# Mutating a nanobody against a tetratricopeptide repeat protein

The target was a tetratricopeptide repeat protein from Bacteroidota.

Target sequence: MNTPPTRLQQLLAFYDADPNDAFTIYALATEYRAQEPEKAWGYYEKLLAEHPDYVGTYYHAGKLLEQFDKKNEAEKVYRTGLVVARKAGQQHAASELMQALNACLGLDYEDD

Starting nanobody, numbered sequentially along the chain: QVQLQESGGGLVQAGGSLRLSCAVSGSWDLVYRMGWYRQAPGKQREFVASINSDGRAGYRDSVKGRFTISRDNAKNTVYLQMNSLKPEDTAVYYCNALVPNASNPDDFDFYWGQGTQVTVSS

In silico complex, binder last:
């Protein structure tokens, strides 16, 4: 009928036309994150493999791995994200990743 | 915010060409990806083409090689050059913009124009 496409349908169309666009992959992961976390993980995994310099991936990928009870893998993702964020000069992202890493490891951040 | 205004539609014989324009008012620099969709009577609106801020384009398979999307950053305008038009290309064509939210990097918005009619006669 004459109903406009949903946000997800619009993103899927952009993705089908340009599957290597990092922002579109990230946006799809965001759309799936709350209700279909396994699908969201598939898009984060693609970002980690094909766009390792896309800083936004690491925090959310790490948090999702913790939801899957994969803390060792989450730790590795957070540590990699810290290196990438610092190399890109993104200090706010690096601070968020450091806090997430410390929380994942069970460390209180009182001494630093 | 952005507002989108399509133009350039009309009646054309099969095999002909048209160039659609989408003028963007407002925050052009925030637009990440522009696209064209179309809707034929009784059908759902479907993707046609997109172009990102770096100029990388993508197309629906049925228009590849016939349609070209481009952008002019000096005029805040995106174009759809439609060549070798067929009757099945008849539709209302809508311009669409994806704008990441500057205040919430996990969010984004889509904006739509009002549409422009393209009619291809046999």
């Amino acid at each position: 009928m004459n109903t406009p496409p949903t946000r997800l349908q619009q993103l899927l169309a952009f993705y089908d036309a340009d599957p290597n666009d990092a922002f579109t992959i990230y946006a799809l992961a965001t759309e799936y994150r709350a209700q279909e976390p396994e699908k969201a993980w598939g898009y984060y995994e693609k970002l980690l493999a094909e766009h390792p310099d896309y800083v936004g991936t690491y925090y959310h990928a790490g948090k999702l791995l913790e939801q899957f009870d994969k803390k060792n893998e989450a730790e590795k993702v957070y540590r990699t994200g810290l290196v990438v964020a610092r190399k890109a000069g993104q200090q706010h992202a690096a601070s968020e990743l450091m806090q997430a890493l410390n929380a994942c490891l069970g460390l209180d951040y009182e001494d630093d | 915010q952005v507002q989108l205004q399509e133009s350039g539609g009309g009646l054309v014989q099969a095999g002909g060409s048209l160039r659609l324009s989408c003028a963007v008012s407002g925050s052009w620099d925030l637009v990440y990806r522009m696209g064209w969709y179309r809707q034929a009577p009784g059908k759902q609106r479907e993707f046609v083409a997109s172009i990102n801020s770096d100029g990388r384009a993508g197309y629906r398979d049925s228009v590849k090689g016939r349609f070209t999307i481009s952008r002019d950053n000096a005029k805040n305008t995106v174009y759809l050059q439609m060549n070798s038009l067929k009757p099945e290309d008849t539709a209302v064509y809508y311009c669409n913009a994806l704008v990441p939210n500057a205040s919430n990097p996990d969010d984004f918005d889509f904006y739509w124009g009002q549409g422009t009619q393209v009619t291809v006669s046999s």

All structures and binding outcomes described here were predicted computationally, not measured.

Design 1. With Leu98→Phe/Phe108→Val in CDR3, computed binding went down sharply from the starting baseline. Leu98 had rested against target Phe14 and Phe23, while binder Phe108 lay among target Arg7, Leu11, Phe23, Ala27 and Glu31. The mutant gave no reliable pose. Valine may have been too small for that surface, but the two effects could not be separated.

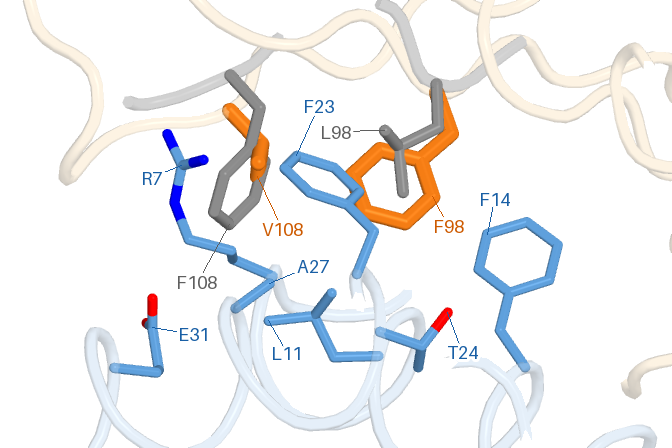
Leu98→Phe/Phe108→Val near target Arg7, Leu11, Phe14 and Phe23, with old side chains gray, new ones orange and target residues blue. Throughout, dashed lines are the polar contacts of just the one model drawn; the text follows the consensus of the predictions, so the two can differ.

Design 2. Asn52→Ile/Asp106→Tyr was predicted to be tolerated, without gain. Position 52 in CDR2 only grazed the target with either side chain. In CDR3, Asp106 had hydrogen-bonded to target Tyr26 and His60 and formed a salt bridge with target Arg33. Tyrosine instead lay against target Tyr26, Tyr54 and Gly56, hydrogen-bonding to the glycine backbone. The exchange was apparently about even, and the baseline stayed.

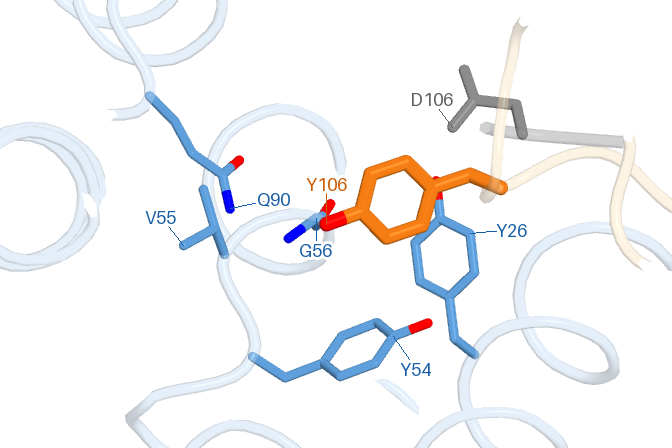
Asp106→Tyr near target Tyr26, Tyr54 and Gly56, with the old binder laid onto the new pose.

Design 3. The CDR1 mutation Gly35→Arg was predicted to be severely damaging. Glycine had been just within reach of target Phe14, and the mutant could not be placed with confidence. There was probably no room for a long, charged side chain beside that ring.

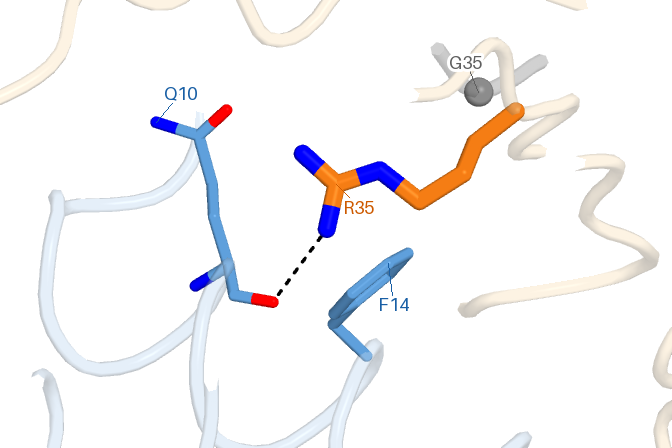
Gly35→Arg beside target Gln10 and Phe14.

Design 4. Gly58→Leu/Phe108→Arg sent computed binding far down. Gly58 in CDR2 had brushed target Ala17, and binder Phe108 had covered the largely nonpolar patch beside target Arg7. No dependable complex emerged. Crowding by leucine, or a positive charge brought near the target's arginine, could each have contributed.

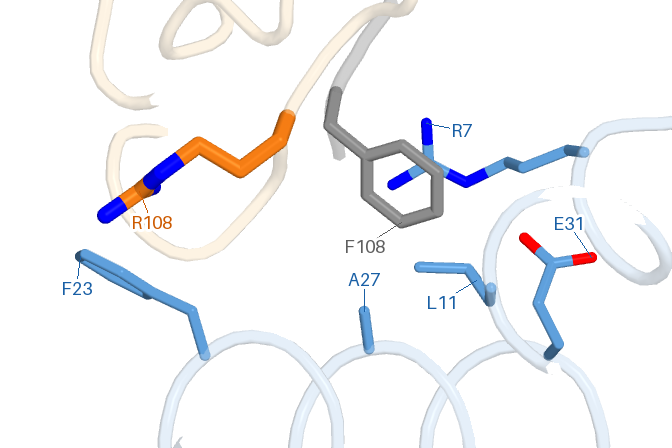
Phe108→Arg among target Arg7, Leu11, Phe23, Ala27 and Glu31.

Design 5. Phe108→Gln alone was predicted to be highly damaging. It left no trustworthy pose, showing that replacing this one ring was enough to upset the modelled interface. A flexible, polar amide was presumably a poor substitute against target Leu11, Phe23 and Ala27.

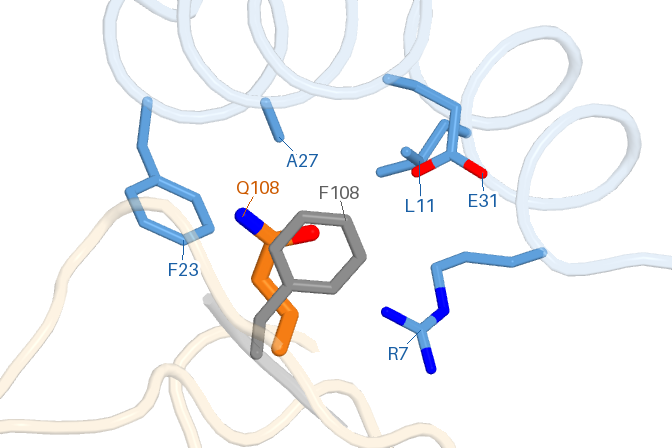
Phe108→Gln with target Arg7, Leu11, Phe23 and Ala27.

Design 6. After Asp107→Tyr/Phe110→Gln in CDR3, computed binding went down steeply. Asp107 had formed a salt bridge with target Arg7, and binder Phe110 had nestled against target Arg7, Gln10, Leu11 and Phe14. The new pose was too uncertain to interpret. Losing another ring from the nonpolar patch was a plausible cause, although neither mutation was isolated.

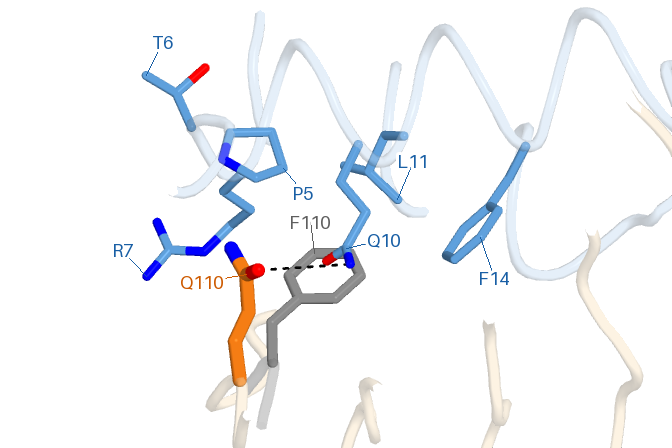
Phe110→Gln near target Arg7, Gln10, Leu11 and Phe14.

Design 7. Gly58→Ala left computed binding about level and was not kept. The added methyl group made fuller contact with target Ala17. Elsewhere, binder Tyr37 and Arg56 lost their packing against target Pro5 and Asp18, respectively, perhaps offsetting that gain.

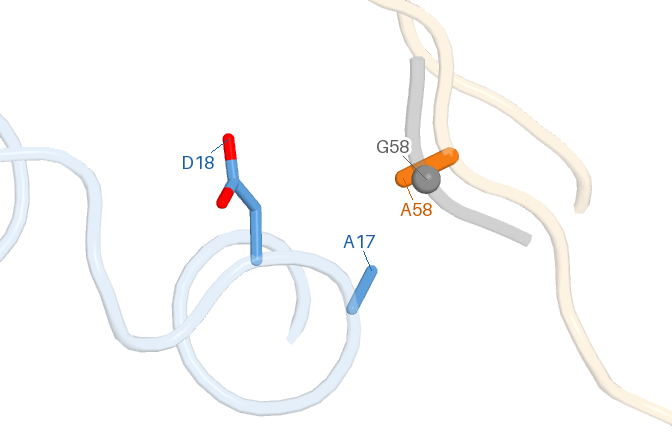
Gly58→Ala beside target Ala17 and Asp18.

Design 8. Tyr32→Ile/Asp109→Gly was predicted to be tolerated but did not replace the baseline. In CDR1, isoleucine kept the contact with target Phe23 while giving up tyrosine's hydrogen bond and packing with target Asp21. Binder Asn52 gained a hydrogen bond to that aspartate, possibly compensating. Position 109 in CDR3 only skimmed target Arg7, before and after.

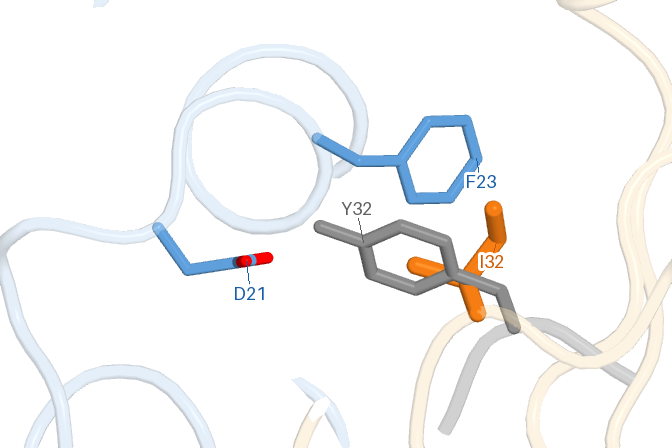
Tyr32→Ile with target Asp21 and Phe23.

Design 9. With Asp106→Asn/Asp107→Val, computed binding hardly moved, and the baseline stood. Asparagine still hydrogen-bonded to target Tyr26, but the bond to target His60 and the salt bridges to target Arg33 and Arg7 disappeared. These charge pairs seemed dispensable, as exposed salt bridges often are, which pointed to Phe110→Gln as the likelier cause of the drop in design 6.

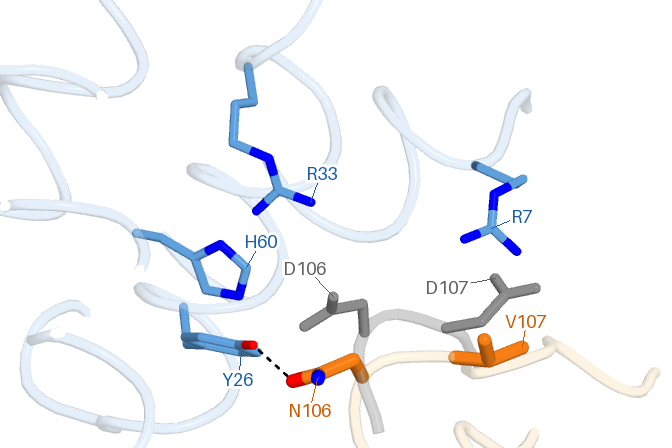
Asp106→Asn/Asp107→Val near target Arg7, Tyr26, Arg33 and His60.

Design 10. Tyr59→Glu in CDR2 made no appreciable difference to computed binding and was set aside. Tyrosine had scarcely reached target Ala17, and glutamate made no lasting contact, consistent with a position on the rim of the interface.

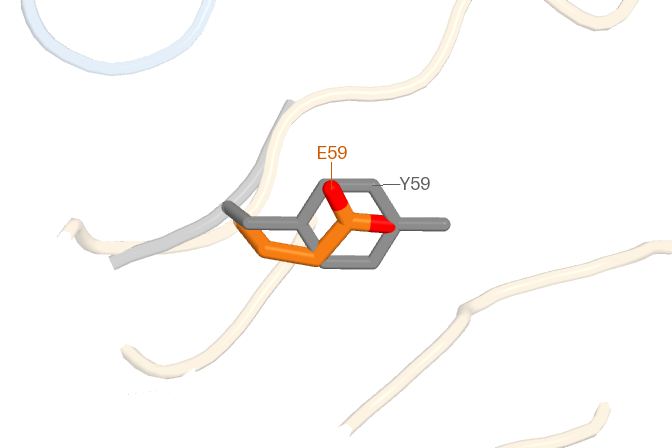
Tyr59→Glu, with no target residue close enough to be drawn.

Design 11. Ser50→Gly/Leu98→Ile was predicted to be tolerated, leaving the baseline in place. Glycine in CDR2 lost most of serine's contact with target Phe14, whereas isoleucine preserved leucine's packing against target Phe14 and Phe23. Neighbouring contacts shifted in ways that may have balanced out: binder Tyr32 released target Asp21, binder Asn52 bonded to it, and binder Arg33 took up contact with target Phe23 as binder Pro100 lost it.

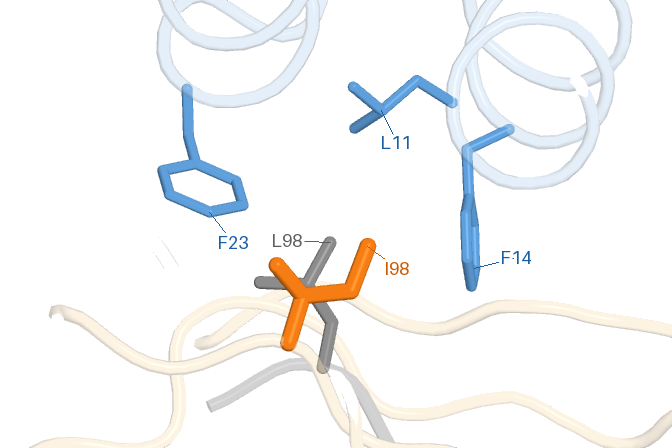
Leu98→Ile among target Leu11, Phe14 and Phe23.

Design 12. Leu98→Trp held computed binding roughly steady and was not adopted. The large indole reached target Leu11, Thr24 and Ala27 as well as Phe14 and Phe23, but binder Phe108 lost contact with target Phe23 and Glu31. The two binder rings may have been competing for the same surface.

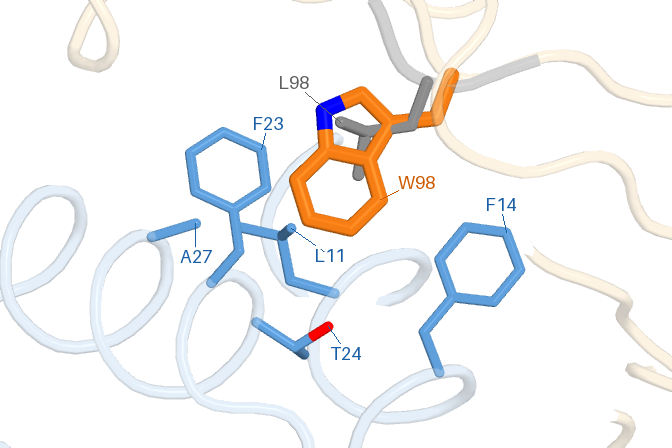
Leu98→Trp with target Leu11, Phe14, Phe23, Thr24 and Ala27.

Design 13. With Gly58→Ile, computed binding went down a long way, and no credible pose remained. Since alanine had been tolerated, the space beside target Ala17 seemed to admit a methyl group but not a bulky, branched chain. Leucine could have met the same limit in design 4.

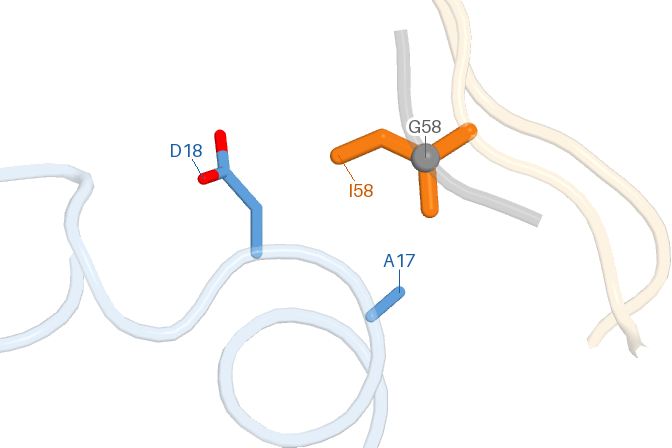
Gly58→Ile beside target Ala17 and Asp18.

Design 14. The CDR3 pair Leu98→Gln/Pro100→Arg was predicted to be advantageous and became the baseline. Glutamine touched target Leu11, Phe14 and Phe23 only lightly, while arginine took over proline's contact with target Phe23. Binder Arg33 gained a hydrogen bond to target Thr24, and binder Asp106 switched from hydrogen bonding to packing with target Tyr26. Arginine can pair favorably with an aromatic ring, and removing proline may have relaxed the loop, but neither mutation could be credited alone.

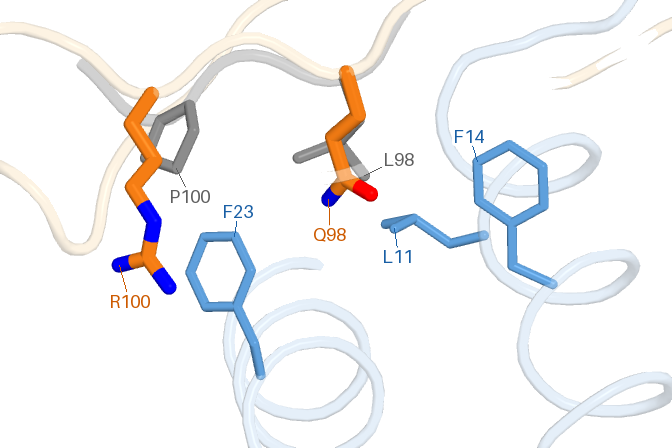
Leu98→Gln/Pro100→Arg near target Leu11, Phe14 and Phe23.

Design 15. When Asp29→Ser/Asn52→Ile was added, computed binding went up, and both mutations were carried forward. Position 29 in CDR1 had no stable target contact in either form. Asn52 had hydrogen-bonded to target Asp21 in the baseline, whereas isoleucine merely brushed it, and binder Phe110 lost its packing against target Leu11. The contacts did not explain the gain.

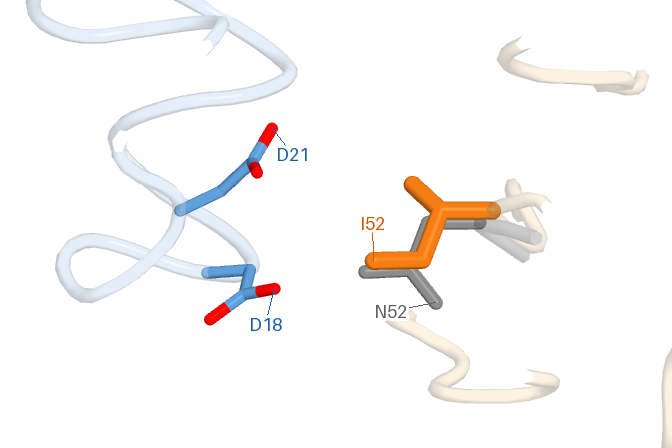
Asn52→Ile beside target Asp18 and Asp21.

Design 16. Asp106→Glu/Phe108→Gln was predicted to be strongly damaging. Glutamate lay against target Tyr26 and hydrogen-bonded to it. Binder Gln108 kept the backbone hydrogen bond to target Arg7 and the contact with target Phe23, but no longer packed against target Arg7, Leu11 or Ala27. The salt bridge from binder Asp107 also broke. In light of design 5, the missing ring was the likeliest cause.

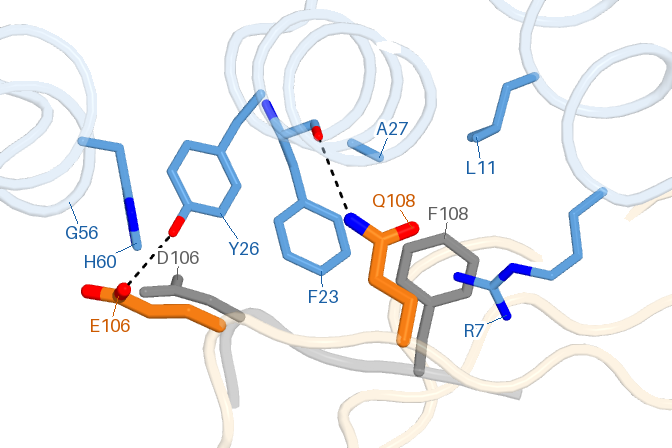
Asp106→Glu/Phe108→Gln with target Arg7, Leu11, Phe23, Tyr26 and Ala27.

Design 17. With Asp106→Tyr, computed binding went up, giving a new baseline. Aspartate had rested against target Tyr26 and hydrogen-bonded to target Tyr54. Tyrosine spread across target Tyr26, Tyr54 and Gly56 and bonded to the glycine backbone, while binder Phe110 regained target Leu11. A ring bearing a hydroxyl plausibly suited this aromatic patch. The same tyrosine contacts had brought no net gain in design 2, however, so the benefit appeared to depend on the surrounding sequence.

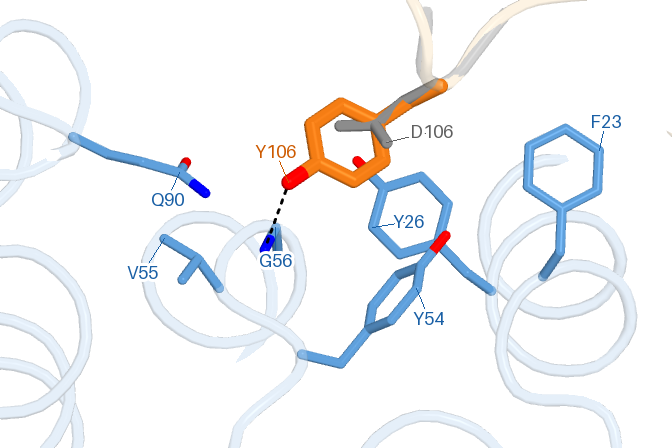
Asp106→Tyr near target Tyr26, Tyr54 and Gly56.

The best design overall was design 17, carrying Asp29→Ser/Asn52→Ile/Leu98→Gln/Pro100→Arg/Asp106→Tyr. Its computed binding was far above that of the starting nanobody, and its interface was predicted with confidence.

Final sequence: QVQLQESGGGLVQAGGSLRLSCAVSGSWSLVYRMGWYRQAPGKQREFVASIISDGRAGYRDSVKGRFTISRDNAKNTVYLQMNSLKPEDTAVYYCNAQVRNASNPYDFDFYWGQGTQVTVSS

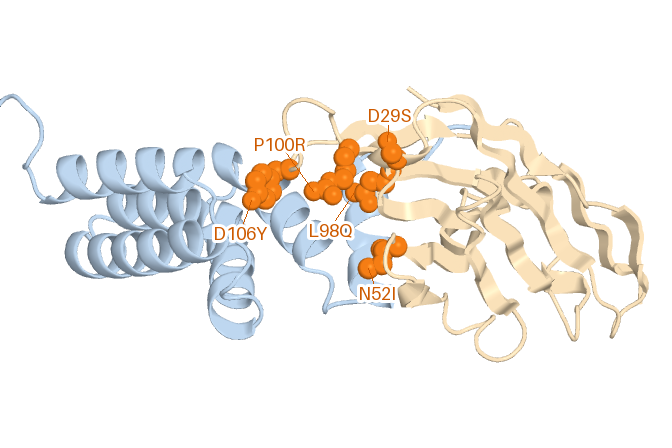
The final complex, with the target pale blue, the binder pale orange and the side chains that differ from the start as orange spheres.

For this target, the predictions favored aromatic side chains at binder positions 108 and 110, covering the patch formed by target Arg7, Leu11, Phe14, Phe23 and Ala27. The evidence was direct for Phe108 and came from a paired mutation for Phe110. Around this core, binder Arg33 and Arg56 formed salt bridges with target Asp21 and Asp18, and the nanobody's framework residues Tyr37, Arg45, Phe47 and Trp112 added packing, although none of these was varied.

The predictions also favored binder Gln98 with Arg100, Ser29 with Ile52 and, in that background, Tyr106 against target Tyr26 and Tyr54. Negative charge at binder positions 106 and 107 appeared unnecessary, and extra bulk at 98 brought no benefit. The mutations to avoid were those that replaced the ring at 108, and probably 110, with a small or polar side chain, and those that put arginine at 35 or a bulky, branched residue at 58.